The starting design was a helical minibinder of 65 residues, modelled against a PepSY domain-containing protein.

Target sequence: MKRRSIVIATACLPVAAPFAWAHHGWSSFDQDRPLYLEGKVVRARWQNPHAELVIEVSPGLKVPADLATRQPPAQSAPVDGPGLLAKASAPRRADRQWTLELAPLTRLEAWKIAEIKPGANISAVGFTFKEEKGEPVMRVEYLFADGKVYGLRSSPA

Starting design: QVAREDLDEFLLDMREYVEYLRRRGQRRAARLTDASLRRRARQMAAAFGGDFRAMMRAFEREMSQ

Structure prediction before any mutation:
């Protein structure tokens, strides 16, 4: 079978790394700058130590006008959910794909989150690495899916 | 050396997994204490250099024996 010789700038885009849990804990994330992302899931890994999604970010991403007024669920950890939703901004970087780090399967089960498959449209508020450097990874605090909202830092209250 | 908030993150994950096992009647999980989990978390952080993915996999394997 003959390989096509077309090598375009798109073909030179970095190949998305395989799913990998970042080797960093909370101390690596900028919890003072919550980010908002929305898009269509293009890949999903529903496995421990945590589920991960890769989304294609919606073109022209903007923070929804109603985000600040949404009511995040209570979590067992003390989280100022309303404050985070009010503060969230779009990323300063323009990556077309982001990896969303969700939670261990046990925690997802506690929230009753159905497995999210490629093709789903979701949004999230969470954190990335300090100064938005490194891989485009968001640790998700709040996941918005299928008309519901879930908190992922800890179990339901 | 692992940052305190990173260790607390791992400890939370351990507690949730133990509670999941307790709900399913696992006797080993029922005997664990918070002090023993905190001690185990510190030991694992030292052994794995803060590689939380490896730490959690090892803990799950440990609890399944």
């Amino acid at each position: 079978m003959k390989r096509r010789s077309i090598v375009i700038a798109t073909a030179c885009l970095p190949v998305a790394a395989p799913f990998a849990w970042a080797h960093h804990g909370w101390s690596s994330f900028d919890q003072d700058r919550p980010l908002y992302l929305e898009g269509k899931v293009v890949r999903a890994r529903w496995q421990n130590p945590h589920a991960e999604l890769v989304i294609e970010v919606s073109p022209g991403l903007k923070v929804p006008a109603d985000l600040a007024t949404r009511q995040p669920p209570a979590q067992s950890a003390p989280v100022d959910g309303p404050g985070l939703l009010a503060k969230a901004s779009a990323p300063r970087r323009a990556d077309r794909q982001w990896t969303l780090e969700l939670a261990p399967l046990t925690r997802l089960e506690a929230w009753k989150i159905a497995e999210i498959k490629p093709g789903a449209n979701i949004s999230a508020v969470g954190f990335t690495f300090k100064e938005e450097k490194g891989e485009p990874v968001m640790r998700v605090e709040y996941l918005f899916a299928d008309g519901k909202v879930y908190g992922l830092r800890s179990s339901p209250a | 050396q692992v940052a305190r908030e990173d260790l607390d993150e791992f400890l939370l994950d351990m507690r949730e997994y133990v509670e999941y096992l307790r709900r399913r009647g696992q006797r080993r999980a029922a005997r664990l204490t918070d002090a023993s989990l905190r001690r185990r978390a510190r030991q694992m952080a030292a052994a794995f250099g803060g590689d939380f993915r490896a730490m959690m996999r090892a803990f799950e394997r440990e609890m399944s024996q």

The binder sat on its first and fourth helices. On helix 1, E5, D6 and E9 gathered around target G25, W26 and S27, and salt bridges joined E9 to target R139, D13 and E16 to target R107, and R24 to target E109. On helix 4, F52, R53 and E60 met target G25, P49 and N48, respectively. All structures and binding changes here were computed, not measured.

F52Q/E60M improved predicted binding over the starting design. On helix 4, F52 had rested against target G25; Q52 kept that contact, added target H24 and formed a backbone-to-backbone hydrogen bond with target H23. M60 traded a hydrogen bond to target N48 for packing against N48 and P49, a plausible fit for a flexible, nonpolar side chain. Either mutation could have been responsible, and the pair became the incumbent.

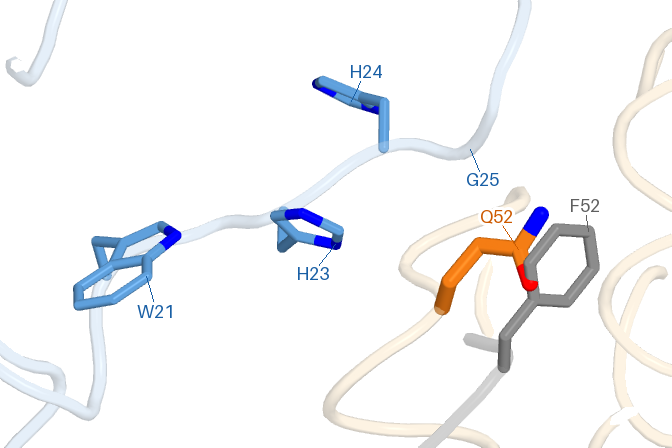
F52Q is shown with the old side chain in gray, the new one in orange, and target W21, H23, H24 and G25 in blue. The close-ups each come from a single predicted structure, whose polar contacts are dashed; the text follows the consensus of the predictions, so the two can differ.

After A3P/D51W, the binder showed a predicted gain in affinity over the incumbent. Both loop positions had only grazed the target. P3 now leaned on target S27, while W51 spread across target A22, H23 and H24 and hydrogen-bonded to H24. The broad indole may have supplied surface that aspartate lacked, although its effect was not isolated. Both mutations were carried forward.

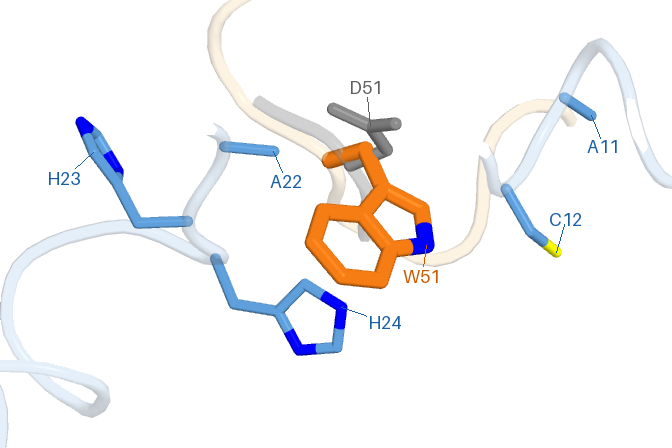
D51W is shown beside target A22, H23 and H24.

With L32V/R53Y/R57E, modelled recognition of the target deteriorated. On helix 4, R53 had contacted target W21 and formed a salt bridge with target E52. In a shifted pose, Y53 lay against target P49 instead, as did E57, whose predecessor had no stable partner. Binder loop position 32 stayed off the interface. No single cause stood out, and the incumbent was kept.

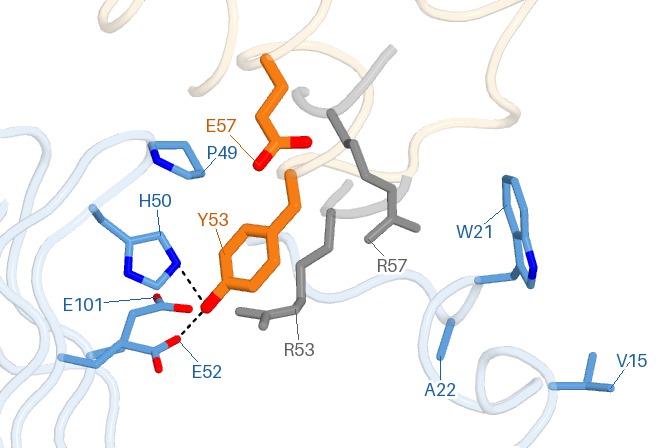
R53Y and R57E are shown with target W21, P49, H50 and E52.

Y20H/G49Q/R57P was unfavorable for predicted binding and was discarded. The binder shifted, position 20 on helix 1 moved from target L105 to T106, and loop position 49 lost its faint contact with target H24. P57 reached target P49, but proline lacks a backbone amide hydrogen and may have disturbed helix 4.

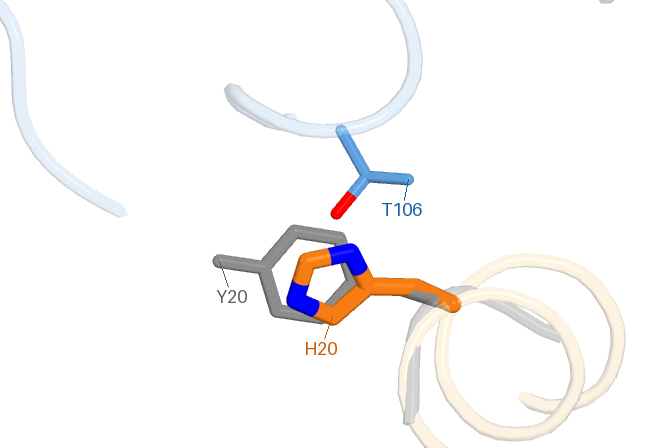
Y20H is shown near target T106, with the old binder laid onto the new pose.

D13T/E16N/R53Y greatly weakened predicted binding, leaving no reliable placement of the binder. In the incumbent, which remained, D13 hydrogen-bonded to target H50, E16 paired with target R107, and R53 with target E52. Removing all three charges may have cost both helices their polar anchors.

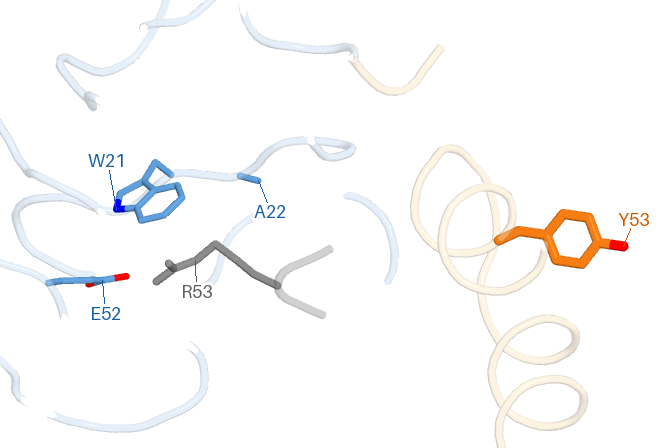
R53Y is shown near target W21, A22 and E52, with the mutant laid onto the incumbent's pose.

After D13F/Q26S, the binder showed a large predicted loss in affinity relative to the incumbent, and the mutant, its pose uncertain, was dropped. Loop residue Q26 had made no lasting target contact, so suspicion fell on binder position 13, where a bulky phenyl ring could not reproduce aspartate's hydrogen bond to target H50.

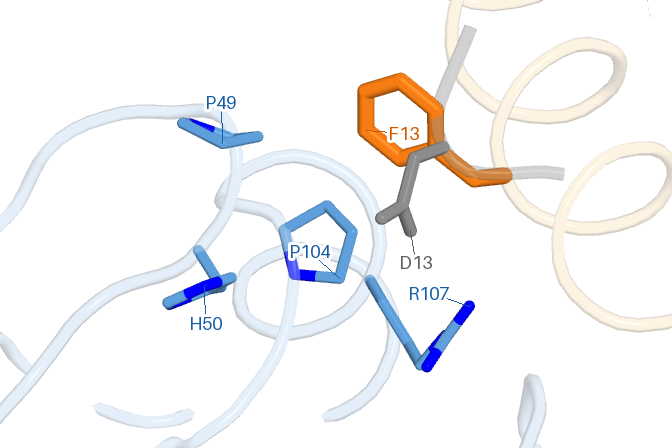
D13F is shown with target P49, H50, P104 and R107.

With M44F/R53Y, computed recognition deteriorated sharply, and neither mutation was kept. M44 on helix 3 had been outside the interface, so a rigid ring there might have upset the binder's own packing, while tyrosine could not retain R53's salt bridge to target E52. Without a trustworthy pose, both explanations remained conjecture.

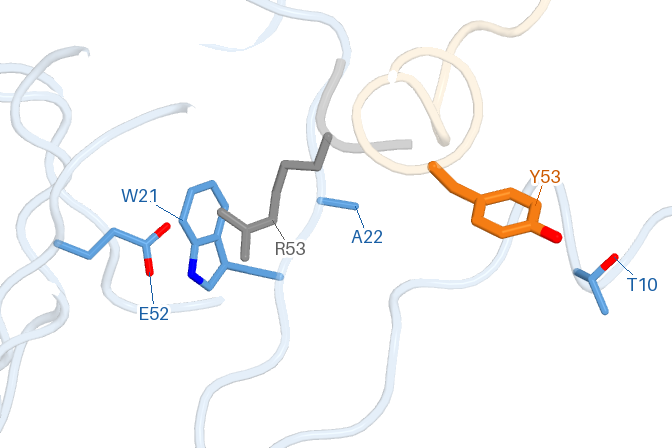
R53Y is shown with target T10, W21, A22 and E52, with the mutant superimposed on the incumbent's pose.

R53E/R57Y/M60V, all on helix 4, was strongly unfavorable for predicted binding and was rejected. In a shifted pose, E53 hydrogen-bonded to target H50 but placed a negative charge near target E52, formerly arginine's partner. Y57, like R57, found no stable contact, and the shorter V60 lost methionine's packing against target N48 and P49. Repulsion and lost packing probably both contributed.

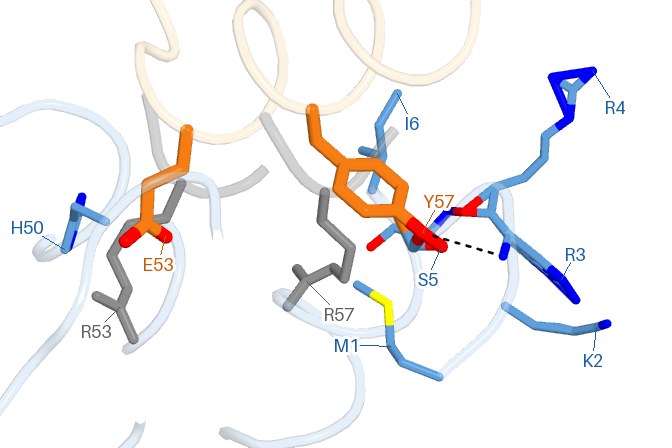
R53E and R57Y are shown with target M1 through I6 and H50.

E19N/Q52D/R53Y markedly weakened modelled binding, so the incumbent stood. The binder moved, N19 on helix 1 lost contact with target T106, and D52 kept none of glutamine's hold on target H23, H24 and G25. A shorter, charged side chain may have suited that loop poorly. New hydrogen bonds from Y53 to target H50 and E101 did not compensate.

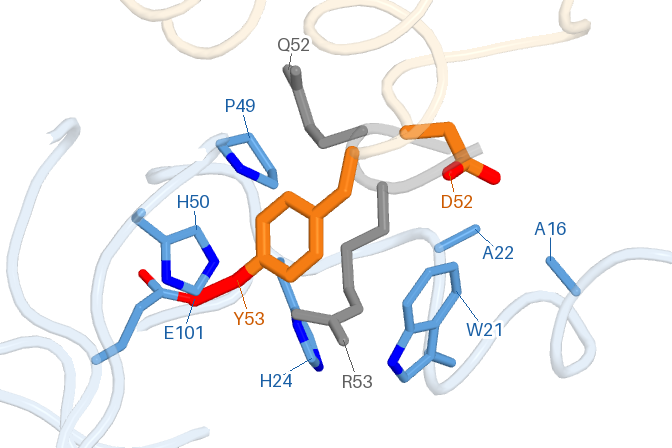
R53Y and Q52D are shown with target H24, P49, H50 and E101.

After P3N/D13N, the binder showed a loss in predicted affinity relative to the incumbent, and both mutations were set aside. N3 only brushed target S27, where proline had packed. N13 gave up the hydrogen bond to target H50 and scarcely reached target P104 and R107. Asparagine is about the size of aspartate, suggesting that charge mattered, although the loop mutation could also have explained the loss.

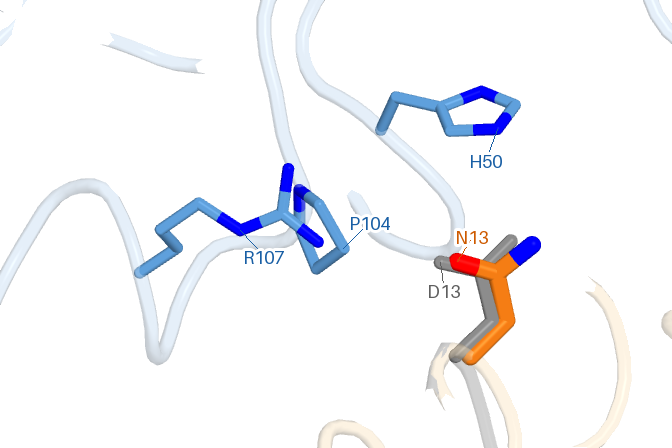
D13N is shown beside target H50, P104 and R107.

With E19F/Y20T/W51S, predicted recognition deteriorated severely, and no dependable pose emerged. E19 and Y20 had rested on target T106 and L105, respectively, and W51 had covered target A22 through H24. Replacing two aromatic side chains with small polar ones probably removed useful packing. The incumbent was unchanged.

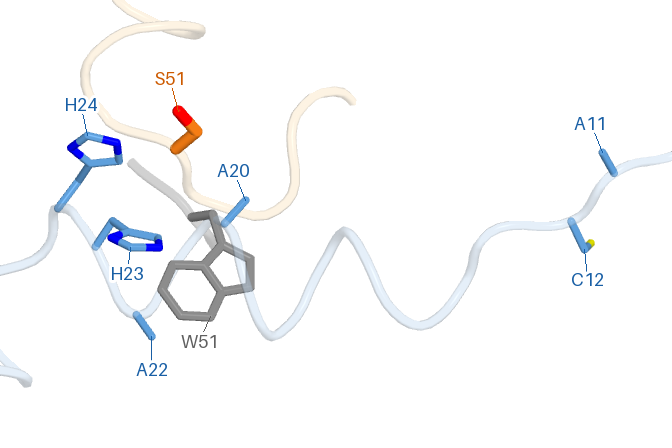
W51S is shown near target A22, H23 and H24.

E19A/R53Y/M56Q was favorable for predicted binding and became the incumbent. Y53 left target W21 and E52, packed against target P49 and hydrogen-bonded to target R45, whose positive charge had been close to that of R53. Q56 on helix 4 preserved methionine's contact with target P49. A19 released target T106, which binder Y20 took up, and binder D13 switched from target H50 to R107.

Relief of repulsion may have helped, but every earlier mutant containing R53Y had fared worse. Any benefit from tyrosine therefore seemed to depend on the accompanying mutations, which might themselves have supplied the gain.

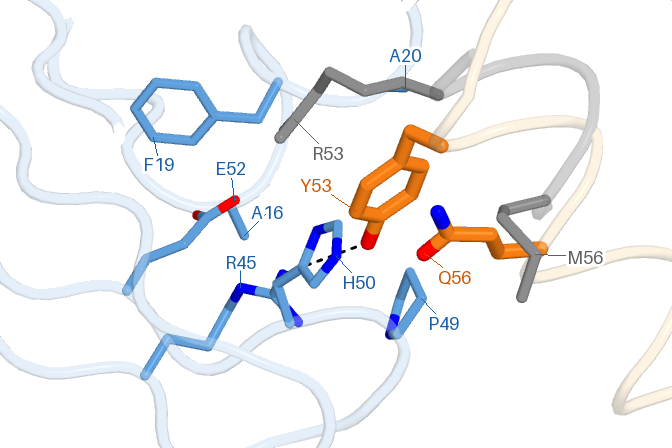
R53Y and M56Q are shown with target R45, P49, H50 and E52.

E5D/Y53E greatly weakened predicted binding, left the pose unresolved and was discarded. E5 on helix 1 had packed against target W26 and S27 and hydrogen-bonded to target Q31, a reach perhaps too long for aspartate. E53 removed the ring that lay on target P49 and may again have brought an acid too near target E52.

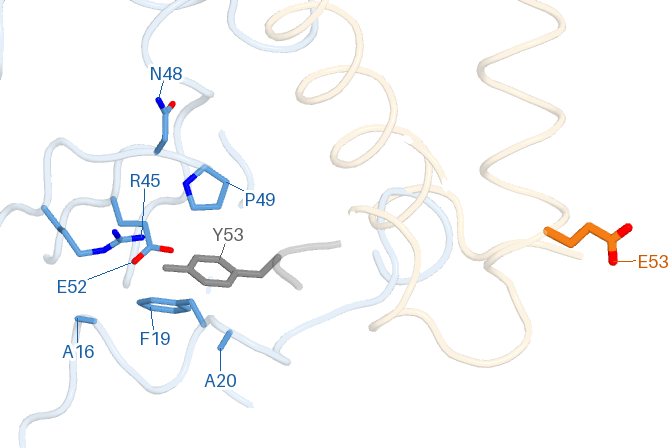
Y53E is shown near target R45, P49 and E52, with the mutant laid onto the incumbent's pose.

After Y20Q/R57E, the binder showed a large computed loss in affinity and could not be placed with confidence. In the incumbent, which was retained, Y20 packed against target T106 and R57 had come to rest on target P49. Losing the ring or reversing the charge could each have done harm.

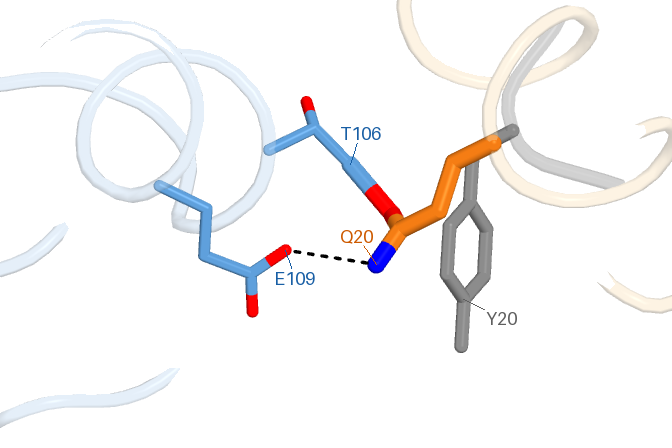
Y20Q is shown beside target T106 and E109.

With D6S/Q52N, modelled recognition deteriorated steeply, and the mutant, lacking a credible pose, was dropped. D6 on helix 1 had hydrogen-bonded to the backbone of target W26 and S27 and to the S27 side chain, while Q52 had bonded to the backbone of target H23 and H24. Hydrogen bonds depend closely on distance, so shortening both side chains may have loosened this network.

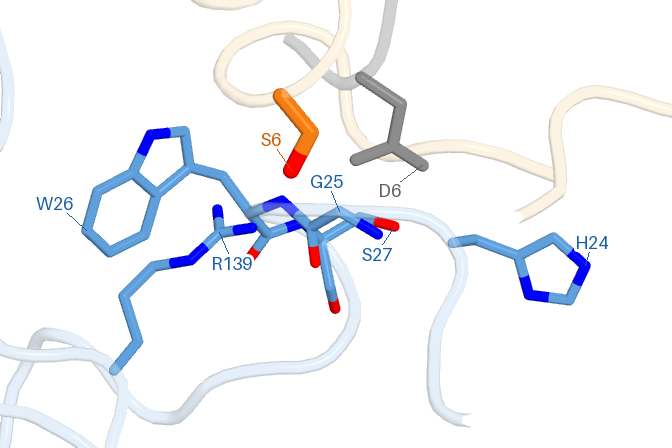
D6S is shown near target H24, G25, W26 and S27, with the mutant superimposed on the incumbent's pose.

D6F/E16Y/F48L was strongly unfavorable for predicted binding, gave no reliable pose and was rejected. Phenylalanine could not make D6's side-chain hydrogen bonds, and tyrosine lacked the charge that paired E16 with target R107. F48 on helix 3 had no stable target contact, so any effect there was probably indirect.

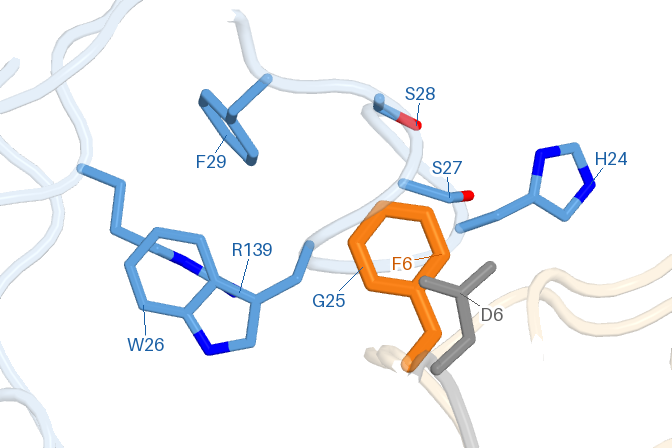
D6F is shown with target G25, W26, S27 and R139, with the mutant laid onto the incumbent's pose.

The best design overall carried A3P/E19A/D51W/F52Q/R53Y/M56Q/E60M. Its interface was confidently modelled, and its predicted binding was far better than that of the starting design.

Final design: QVPREDLDEFLLDMREYVAYLRRRGQRRAARLTDASLRRRARQMAAAFGGWQYAMQRAFMREMSQ

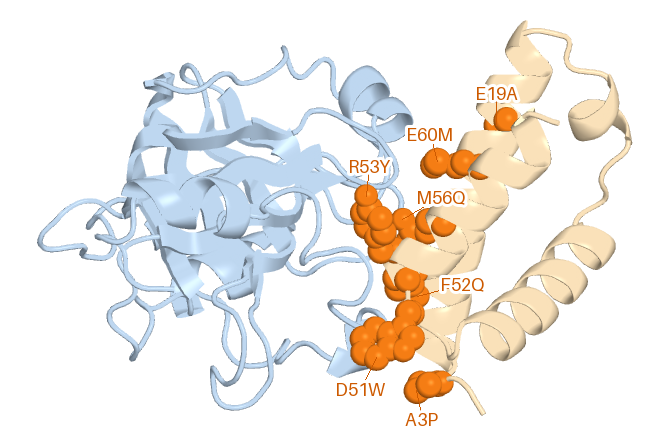
The final complex is shown with the target in pale blue, the binder in pale orange, and the side chains that differ from the start as orange spheres.

The predictions favored an acidic face on binder helix 1: E5 and D6 for hydrogen bonds around target W26, S27 and Q31, E9 for target R139, and D13 and E16 for target R107. Along target A22 through S27, they favored a compact proline at binder position 3, a large aromatic at 51 and glutamine at 52. Around target P49, they favored packing from binder Y53, Q56, R57 and M60, with tyrosine succeeding only alongside A19 and Q56. Binder Y20 supplied a ring against target T106.

Because mutations always came in groups, each preference remained an inference. On that evidence, the changes to avoid in the binder were neutralizing or shortening those interface acids, shrinking positions 20, 51, 52 or 60, placing acids at 52, 53 or 57, and putting proline within helix 4.